# Designing a minibinder against an FMN reductase domain

A site that combines an open β-strand with hydrophobic side chains poses a double chemical problem. A binder must replace the hydrogen bonds that the backbone would make with water, and it must also fit the surrounding nonpolar surface. Here that site belongs to the NADPH-dependent FMN reductase domain-containing protein of *Gluconacetobacter tumulisoli*, and the binder is 68 residues long. All structures and binding effects described here are computational estimates that experiments would have to confirm.

Target sequence: MASSLPITRTSARGGFPEPVAQLRQKIATADGVLIATPEYNYSFSGILKNAIDWVSRPPDQPFKDKPVAIMGASASLFGTVRAQMHLRQVFVYLDAKLLQRPEIIVPDASHKFDAEGHLTDAATRDLLRTWLVAFEQWIRRLTP

Starting binder: MSKIVIIAQALGEPEEESVDDGISILTYDPDADDDETPEERAERIESRPDVANAILALVAVEALRALR

This is the structural model for those sequences.
């Protein structure tokens, strides 16, 4: 889904906005979901929360029992850690199956990407690889 | 390998209106033909306000492909 979602509201019964329906279907058929979040005001953003709120509206919301893992980068020393803690609480309510370790918290992001937008920090690339291996193992553990 | 959906938040101005998105959706499917090149995906993600997290999402997709 490449376009912005409207502010979450009580939907007309029997339907979702098309971008929401498409995202719900993509999540429902996926084996796992990865989330990359910024940190604003010590939390994740309103637009990310709005997207999650739309996707999770009943019935049959697709985060239930879904393997989920969270990552984030920011220019600060905190690397989105506070946003990630808040976001984890949302997924607790939704019954998602969060990967708890390792954590991908990328501080000082302004020095880890080049002018063309490439990730240049080798340690961060290595951590992402380790994290993805762990997430695949998590998915396999949760799949009957 | 598993089918993965990646949700990456870029900065937007979303409060009352939905104009440009702050959310990029990427899909890694190990069983599907992938006709979007990494460069095409990077350009789509980099049109977003918050490039750092969009790039993390792209790097994650490329790392999944490398594990294949």
């Amino acid at each position: 889904m490449a376009s912005s979602l409207p502010i979450t509201r009580t939907s007309a019964r029997g339907g979702f906005p098309e971008p929401v329906a498409q995202l719900r279907q993509k999540i429902a058929t996926a084996d796992g979901v990865l989330i990359a979040t910024p940190e604003y005001n010590y939390s994740f953003s309103g637009i990310l929360k709005n997207a999650i709120d739309w996707v999770s509206r009943p019935p049959d919301q697709p985060f239930k029992d879904k393997p989920v893992a969270i990552m984030g980068a920011s220019a600060s020393l905190f690397g989105t850690v506070r946003a990630q803690m808040h976001l984890r609480q949302v997924f607790v309510y939704l019954d998602a199956k969060l990967l708890q370790r390792p954590e991908i918290i990328v501080p000082d992001a302004s020095h880890k990407f080049d002018a063309e937008g490439h990730l240049t920090d080798a340690a961060t690339r290595d951590l992402l690889r380790t994290w993805l291996v762990a997430f695949e193992q998590w998915i396999r553990r949760l799949t009957p | 390998m598993s089918k993965i959906v990646i949700i990456a938040q870029a900065l937007g101005e979303p409060e009352e209106e939905s104009v440009d998105d702050g959310i990029s959706i990427l899909t890694y499917d190990p069983d599907a033909d992938d006709d979007e090149t990494p460069e095409e995906r990077a350009e789509r993600i980099e049109s977003r306000p918050d490039v750092a997290n969009a790039i993390l999402a792209l790097v994650a997709v490329e790392a999944l492909r490398a594990l294949r």

In the starting model, the binder's first strand pairs with the target strand running from Gly32 to Ala36, while its second helix lies against target residues including Met71, Phe113 and Leu132. Each variant is made from, and compared with, the best design so far, called the template.

## Variant 1: glycine in place of Ala10, alanine in place of Leu56

Binder Ala10 sits in a loop without a lasting target contact, while Leu56, in the second helix, rests against target Met71, Gly72, Ala73 and Leu128. The variant ranks worse, and no reliable binding pose emerges. Shortening the leucine may leave a cavity, although the two mutations are not separated here.

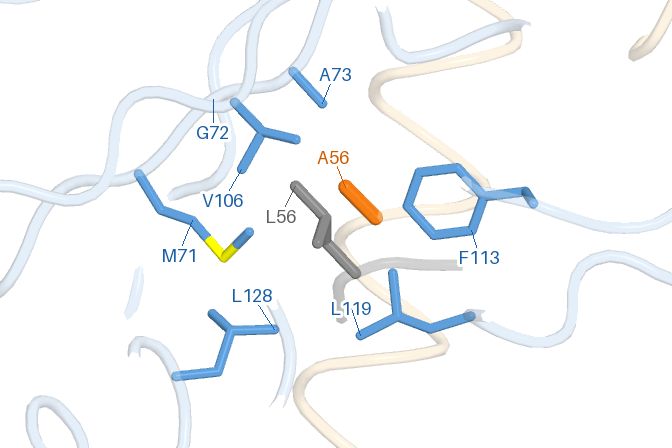
Alanine in place of Leu56 near target Met71, Ala73 and Leu128, with the old side chain gray, the new one orange and target residues blue. Each close-up shows one of several predicted models, with close polar atoms joined by dashes; the text follows the consensus of the predictions, so the two can differ.

## Variant 2: serine in place of Ile7

Ile7, in the binder's first strand, touches target Val33 and forms backbone hydrogen bonds with Leu34 and Ala36. The mutation is predicted to be deleterious, and the binder's placement becomes uncertain. Serine offers the same backbone groups, so the likely cost is the loss of a hydrophobic side chain that favors strands.

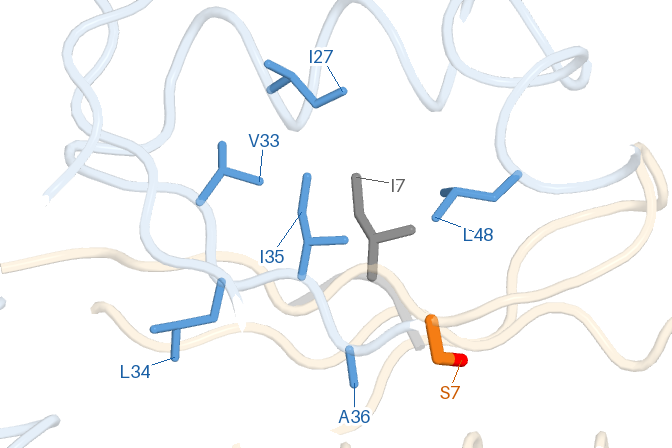
Serine in place of Ile7, beside target Val33, Leu34 and Ala36.

## Variant 3: glutamate in place of Ile6

The neighboring binder residue, Ile6, lies against target Leu34. With glutamate here, the design ranks far worse and has no dependable pose. Burying a carboxylate against leucine would probably cost it its water without supplying a polar partner.

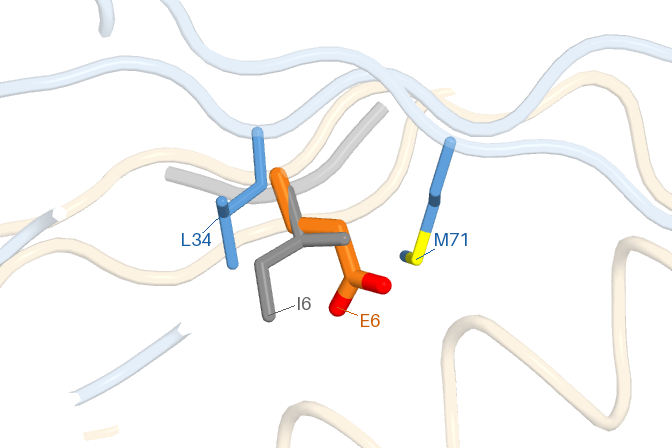
Glutamate in place of Ile6, with target Leu34 and Met71.

## Variant 4: aspartate in place of Glu16, glutamate in place of Val59

Glu16, in the binder's second strand, has no consistent partner, whereas Val59, in the second helix, touches target Leu119 and Leu128. The pair is predicted to be neutral and is not kept. Asp16 stays out of contact. Glu59 still touches target Leu119, hydrogen-bonds to its backbone and forms a salt bridge with Arg125. These polar partners may offset the lost hydrophobic contact.

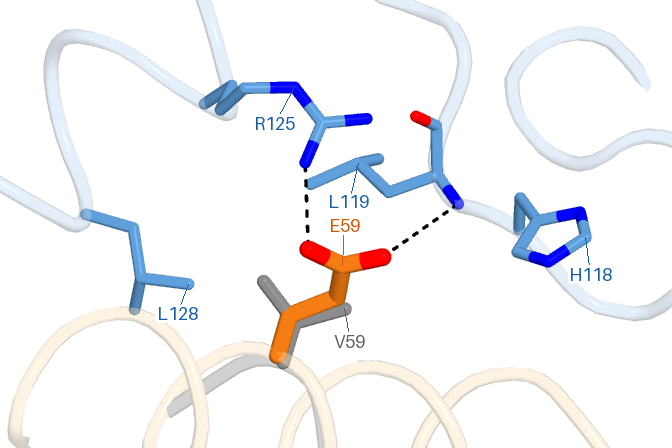
Glutamate in place of Val59, among target Leu119, Arg125 and Leu128.

## Variant 5: methionine in place of Arg48

Binder Arg48 occupies the loop before the second helix and makes no persistent target contact. The ranking is essentially unchanged, so the template stays. Methionine finds no partner either, which may explain the indifference, although some contacts disappear elsewhere, including the hydrogen bond from binder Lys3 to target Thr29.

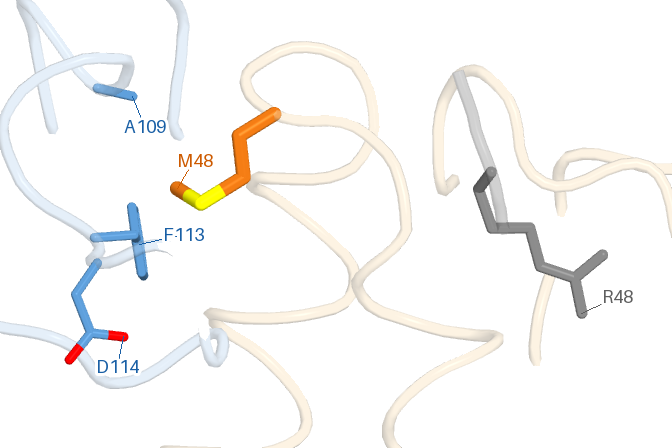
Methionine in place of Arg48 near target Ala109, Phe113 and Asp114, with the old binder superimposed on the new pose.

## Variant 6: alanine in place of Ile23, isoleucine in place of Leu56

Ile23, in the binder's third strand, meets target Ile47 and Leu48, and binder Leu56 covers target Met71 to Ala73. Together the mutations are predicted to be strongly deleterious, leaving no trustworthy pose. Alanine removes nonpolar bulk and isoleucine moves a branch closer to the backbone, so either could spoil the fit.

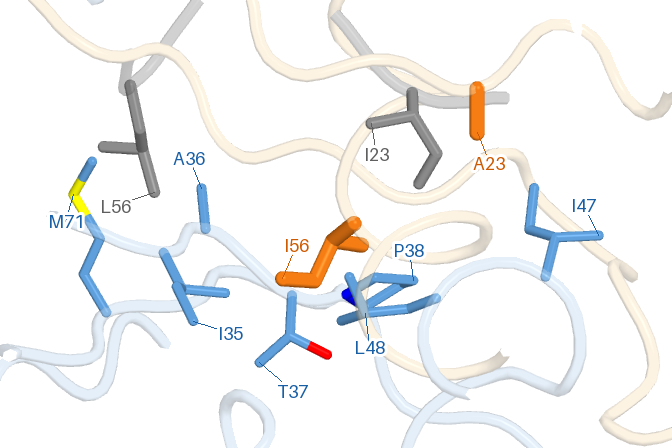
Isoleucine in place of Leu56 and alanine in place of Ile23, overlaid on the template's pose near target Ile47, Leu48 and Met71.

## Variant 7: methionine in place of both Ile25 and Ala57

Binder Ile25, in the third strand, contacts target Leu23, while Ala57, in the second helix, only grazes target Met71. This variant ranks worse and cannot be placed with confidence. The longer side chains might crowd the interface, but there are no dependable contacts to check that against.

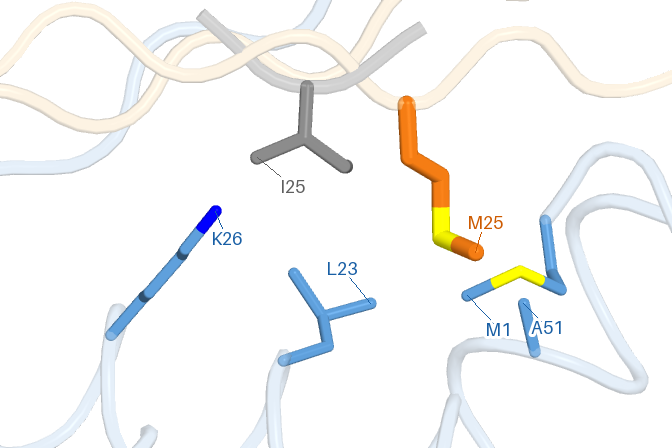
Methionine in place of Ile25, near target Leu23 and Lys26.

## Variant 8: arginine in place of Gln9, methionine in place of Leu56

The binder's loop residue Gln9 pairs its backbone with target Ala36, touches Pro38 and Ile47, and hydrogen-bonds to Ser45. Binder Leu56 sits on target Met71 to Ala73. The predicted effect is deleterious, and the pose is again unresolved. Both the added charge and the exchange of branched leucine for flexible methionine are plausible causes.

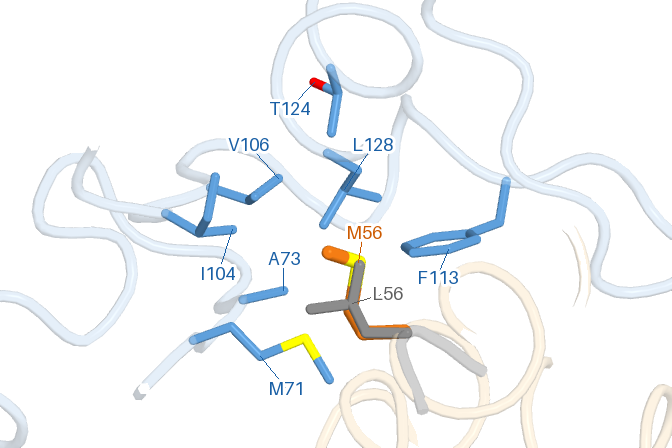
Methionine in place of Leu56, among target Met71, Ala73, Val106 and Leu128.

## Variant 9: glutamate in place of Ile7

The template is still the starting binder, whose Ile7 touches target Val33 within the paired strands. Glutamate ranks far worse, with no reliable pose. The penalty exceeds that of serine, as expected if this nonpolar environment tolerates a charge even less than a hydroxyl.

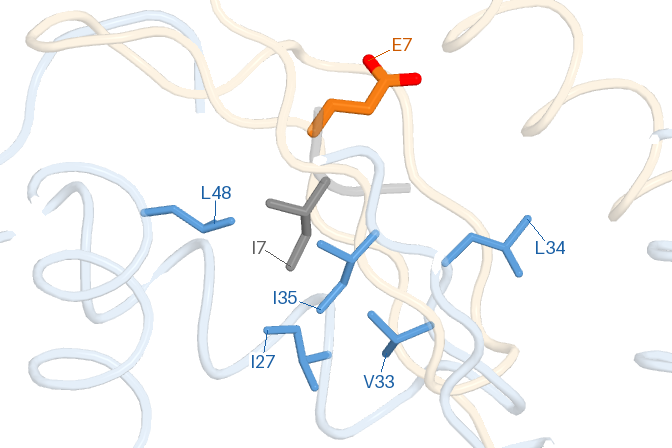
Glutamate in place of Ile7, overlaid on the template's pose beside target Val33, Ile35 and Leu48.

## Variant 10: phenylalanine in place of Val5, glycine in place of Ala10

Val5, in the binder's first strand, touches target Lys26 and Ala30 and pairs with the backbone of Gly32 and Leu34. Binder Ala10 has no stable contact. The variant ranks far better and becomes the template.

Phe5 preserves the backbone pairing and lies against target Leu23, Lys26 and Ile27, while Gly10 brushes target Ile47. The pose shifts, bringing binder Arg41 and Ile45 onto target Ala115 and Ala109, respectively, and breaking the backbone bond between binder Gln9 and target Ala36. The aromatic ring probably fills the space beside the target helix more fully, though glycine's flexibility may also contribute.

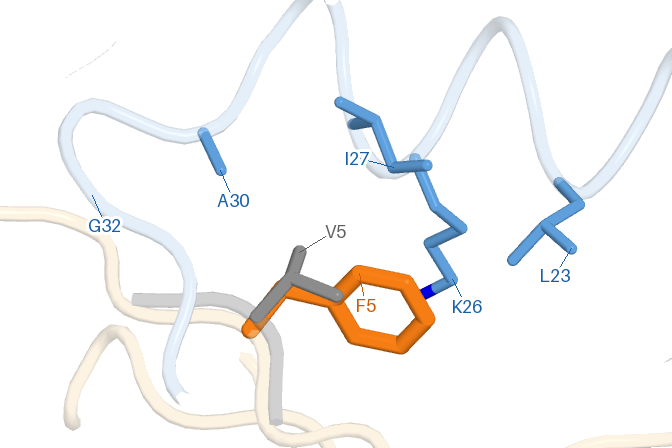
Phenylalanine in place of Val5, beside target Leu23, Lys26 and Ile27.

## Variant 11: glycine in place of Ala52

In the new template, Ala52 of the binder's second helix rests on target Ala73. Removing its methyl group is predicted to be strongly deleterious. Gly52 has no lasting contact, and gains elsewhere, such as binder Gln9 touching target Pro38, do not compensate. Glycine likely both leaves a gap and loosens the helix.

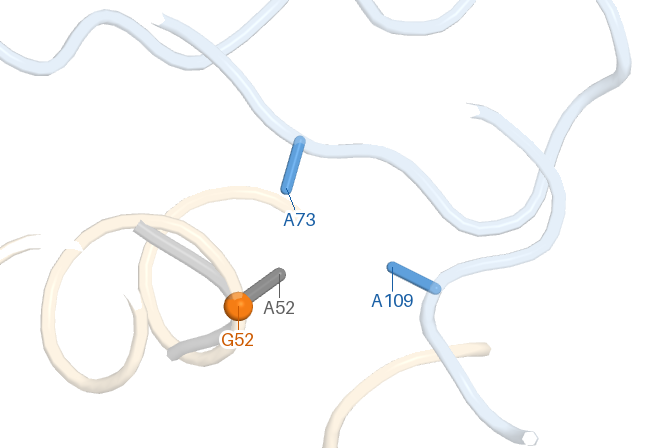
Glycine in place of Ala52, with target Ala73 and Ala109.

## Variant 12: asparagine in place of Arg48, leucine in place of Ile55

Binder Arg48 still lacks a partner, while Ile55, in the second helix, touches target Phe113 and Gly117. The combination is predicted to be beneficial, and both mutations are carried forward. Leu55 retains the contact with Phe113, Asn48 lightly touches target Tyr40, and binder Asp50 gains a hydrogen bond to that tyrosine. Leucine generally suits helices and asparagine often caps their starts, so either could help.

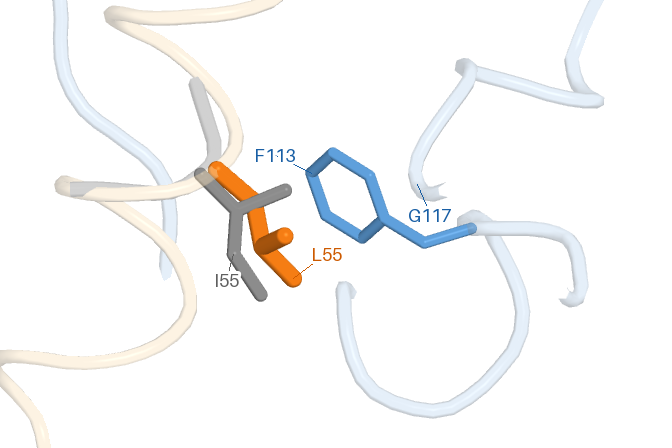
Leucine in place of Ile55, near target Phe113 and Gly117.

## Variant 13: tyrosine in place of Val19

Val19, in the binder's second strand, makes no sustained contact with the target. Tyrosine ranks better and joins the template. It makes no such contact either, but binder Arg41 and Ala42 now touch target Phe113 and His111, respectively, and binder Glu62 hydrogen-bonds to target His118. The effect may be indirect, since local contacts do not explain it.

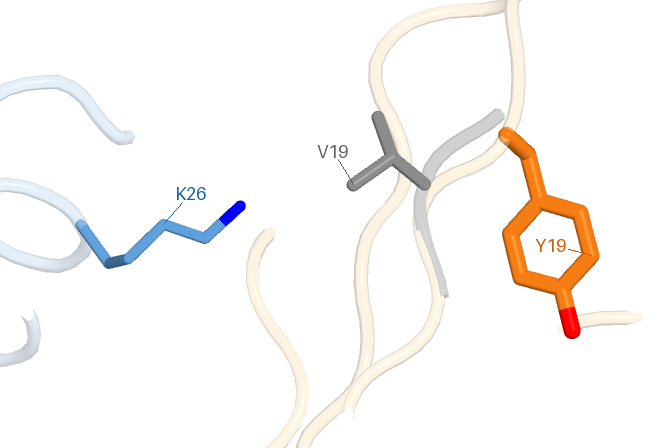
Tyrosine in place of Val19, with target Lys26.

## Variant 14: alanine in place of Phe5, valine in place of Pro49

Binder Phe5 lies against target Leu23, Lys26 and Ile27, and Pro49, at the start of the second helix, touches target Tyr40. Replacing both ranks far worse. Ala5 keeps only the backbone hydrogen bonds, and Val49 loses hold of the tyrosine. This suggests that strand pairing needs support from side-chain packing, though the loss cannot be assigned to one position.

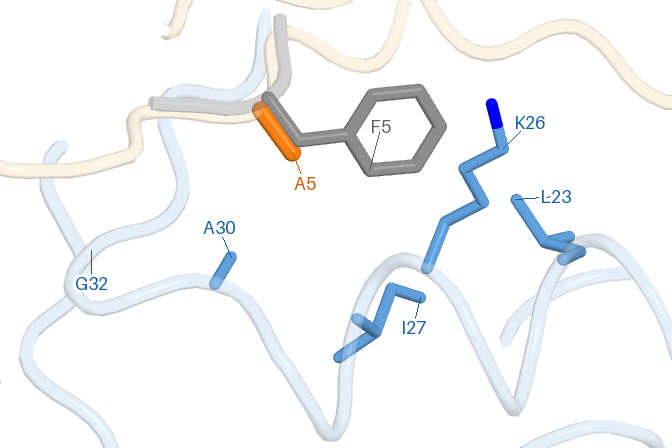
Alanine in place of Phe5, near target Leu23, Lys26 and Ile27.

## Variant 15: aspartate in place of Glu16, isoleucine in place of Leu56

Binder Glu16 now forms a salt bridge with target Lys26, and binder Leu56 contacts target Met71, Gly72, Ala73 and Val106. These mutations are predicted to be strongly deleterious. Asp16 maintains the salt bridge, whereas Ile56 trades target Gly72 and Val106 for Phe113. Altered shape at position 56 is the likelier cause, since every variant that replaces this leucine ranks worse, although none changes it alone.

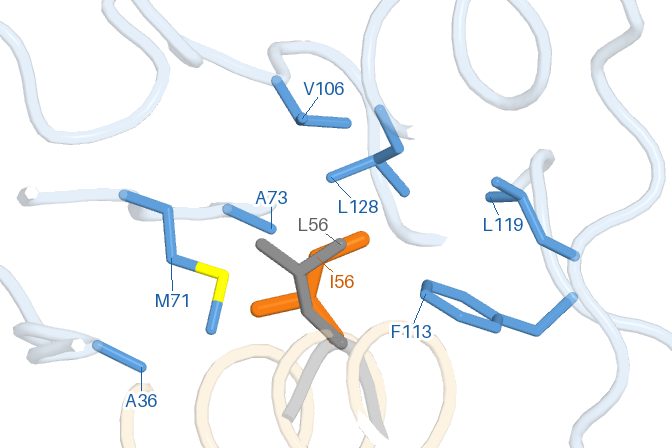
Isoleucine in place of Leu56, among target Met71, Ala73, Val106 and Phe113.

## Variant 16: lysine in place of Ile7, glutamine in place of Glu62

Binder Ile7 pairs with the backbone of target Leu34 and Ala36, while Glu62, in the second helix, hydrogen-bonds to target His118. The result ranks far worse. Lys7 retains the pairing, but Gln62 loses the histidine. That loss may matter, and the earlier serine and glutamate results suggest that a polar side chain at position 7 is itself costly.

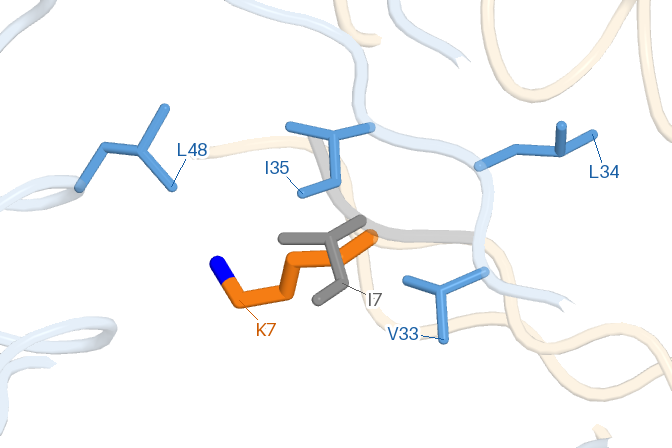
Lysine in place of Ile7, beside target Val33, Ile35 and Leu48.

## Variant 17: valine in place of Phe5, arginine in place of Glu13

Binder Phe5 contacts target Leu23, Lys26 and Ile27, and the binder's loop residue Glu13 touches target Ala2. A strongly deleterious effect is predicted. Val5 returns to target Lys26 and Ala30, Arg13 only skims target Ser3, and binder Gln9 and Gly10 lose their backbone hydrogen bonds to target Ser45. Because Gly10 is still present, the result supports a role for the aromatic ring, though arginine may share the responsibility.

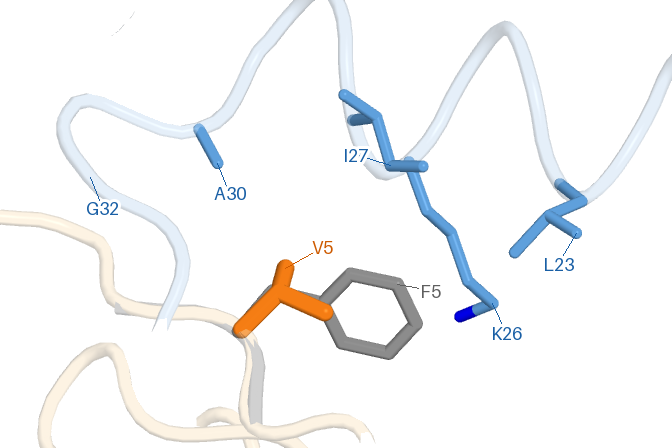
Valine in place of Phe5, near target Leu23, Lys26, Ile27 and Ala30.

## The resulting design and what the target favors

The best design overall is variant 13, which ranks far better than the start and has a confidently predicted interface. It carries Phe5, Gly10, Tyr19, Asn48 and Leu55.

Final binder: MSKIFIIAQGLGEPEEESYDDGISILTYDPDADDDETPEERAERIESNPDVANALLALVAVEALRALR

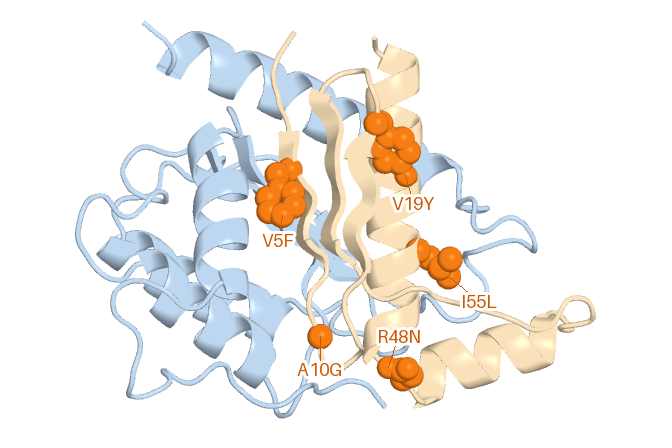
The final complex, with the target pale blue, the binder pale orange and the side chains that differ from the start as orange spheres.

The predictions favor a binder strand that pairs with target Gly32 to Ala36 and carries hydrophobic side chains: phenylalanine at position 5, against target Leu23, Lys26 and Ile27, and isoleucine at positions 6 and 7. In the second helix they favor alanine at 52, against target Ala73, and leucine at 56, against target Met71 to Ala73 and Val106. Binder Asn48 and Leu55 are favored as a pair, and Tyr19 for reasons that remain unclear.

Polar groups appear acceptable where the target supplies a partner, as its Tyr40, His118 and Arg125 can. The models argue against polar or charged residues at binder position 7, glutamate at 6 and glycine at 52. On the less direct evidence of paired mutations, they also argue against shrinking Phe5 or reshaping Leu56, even into its isomer isoleucine.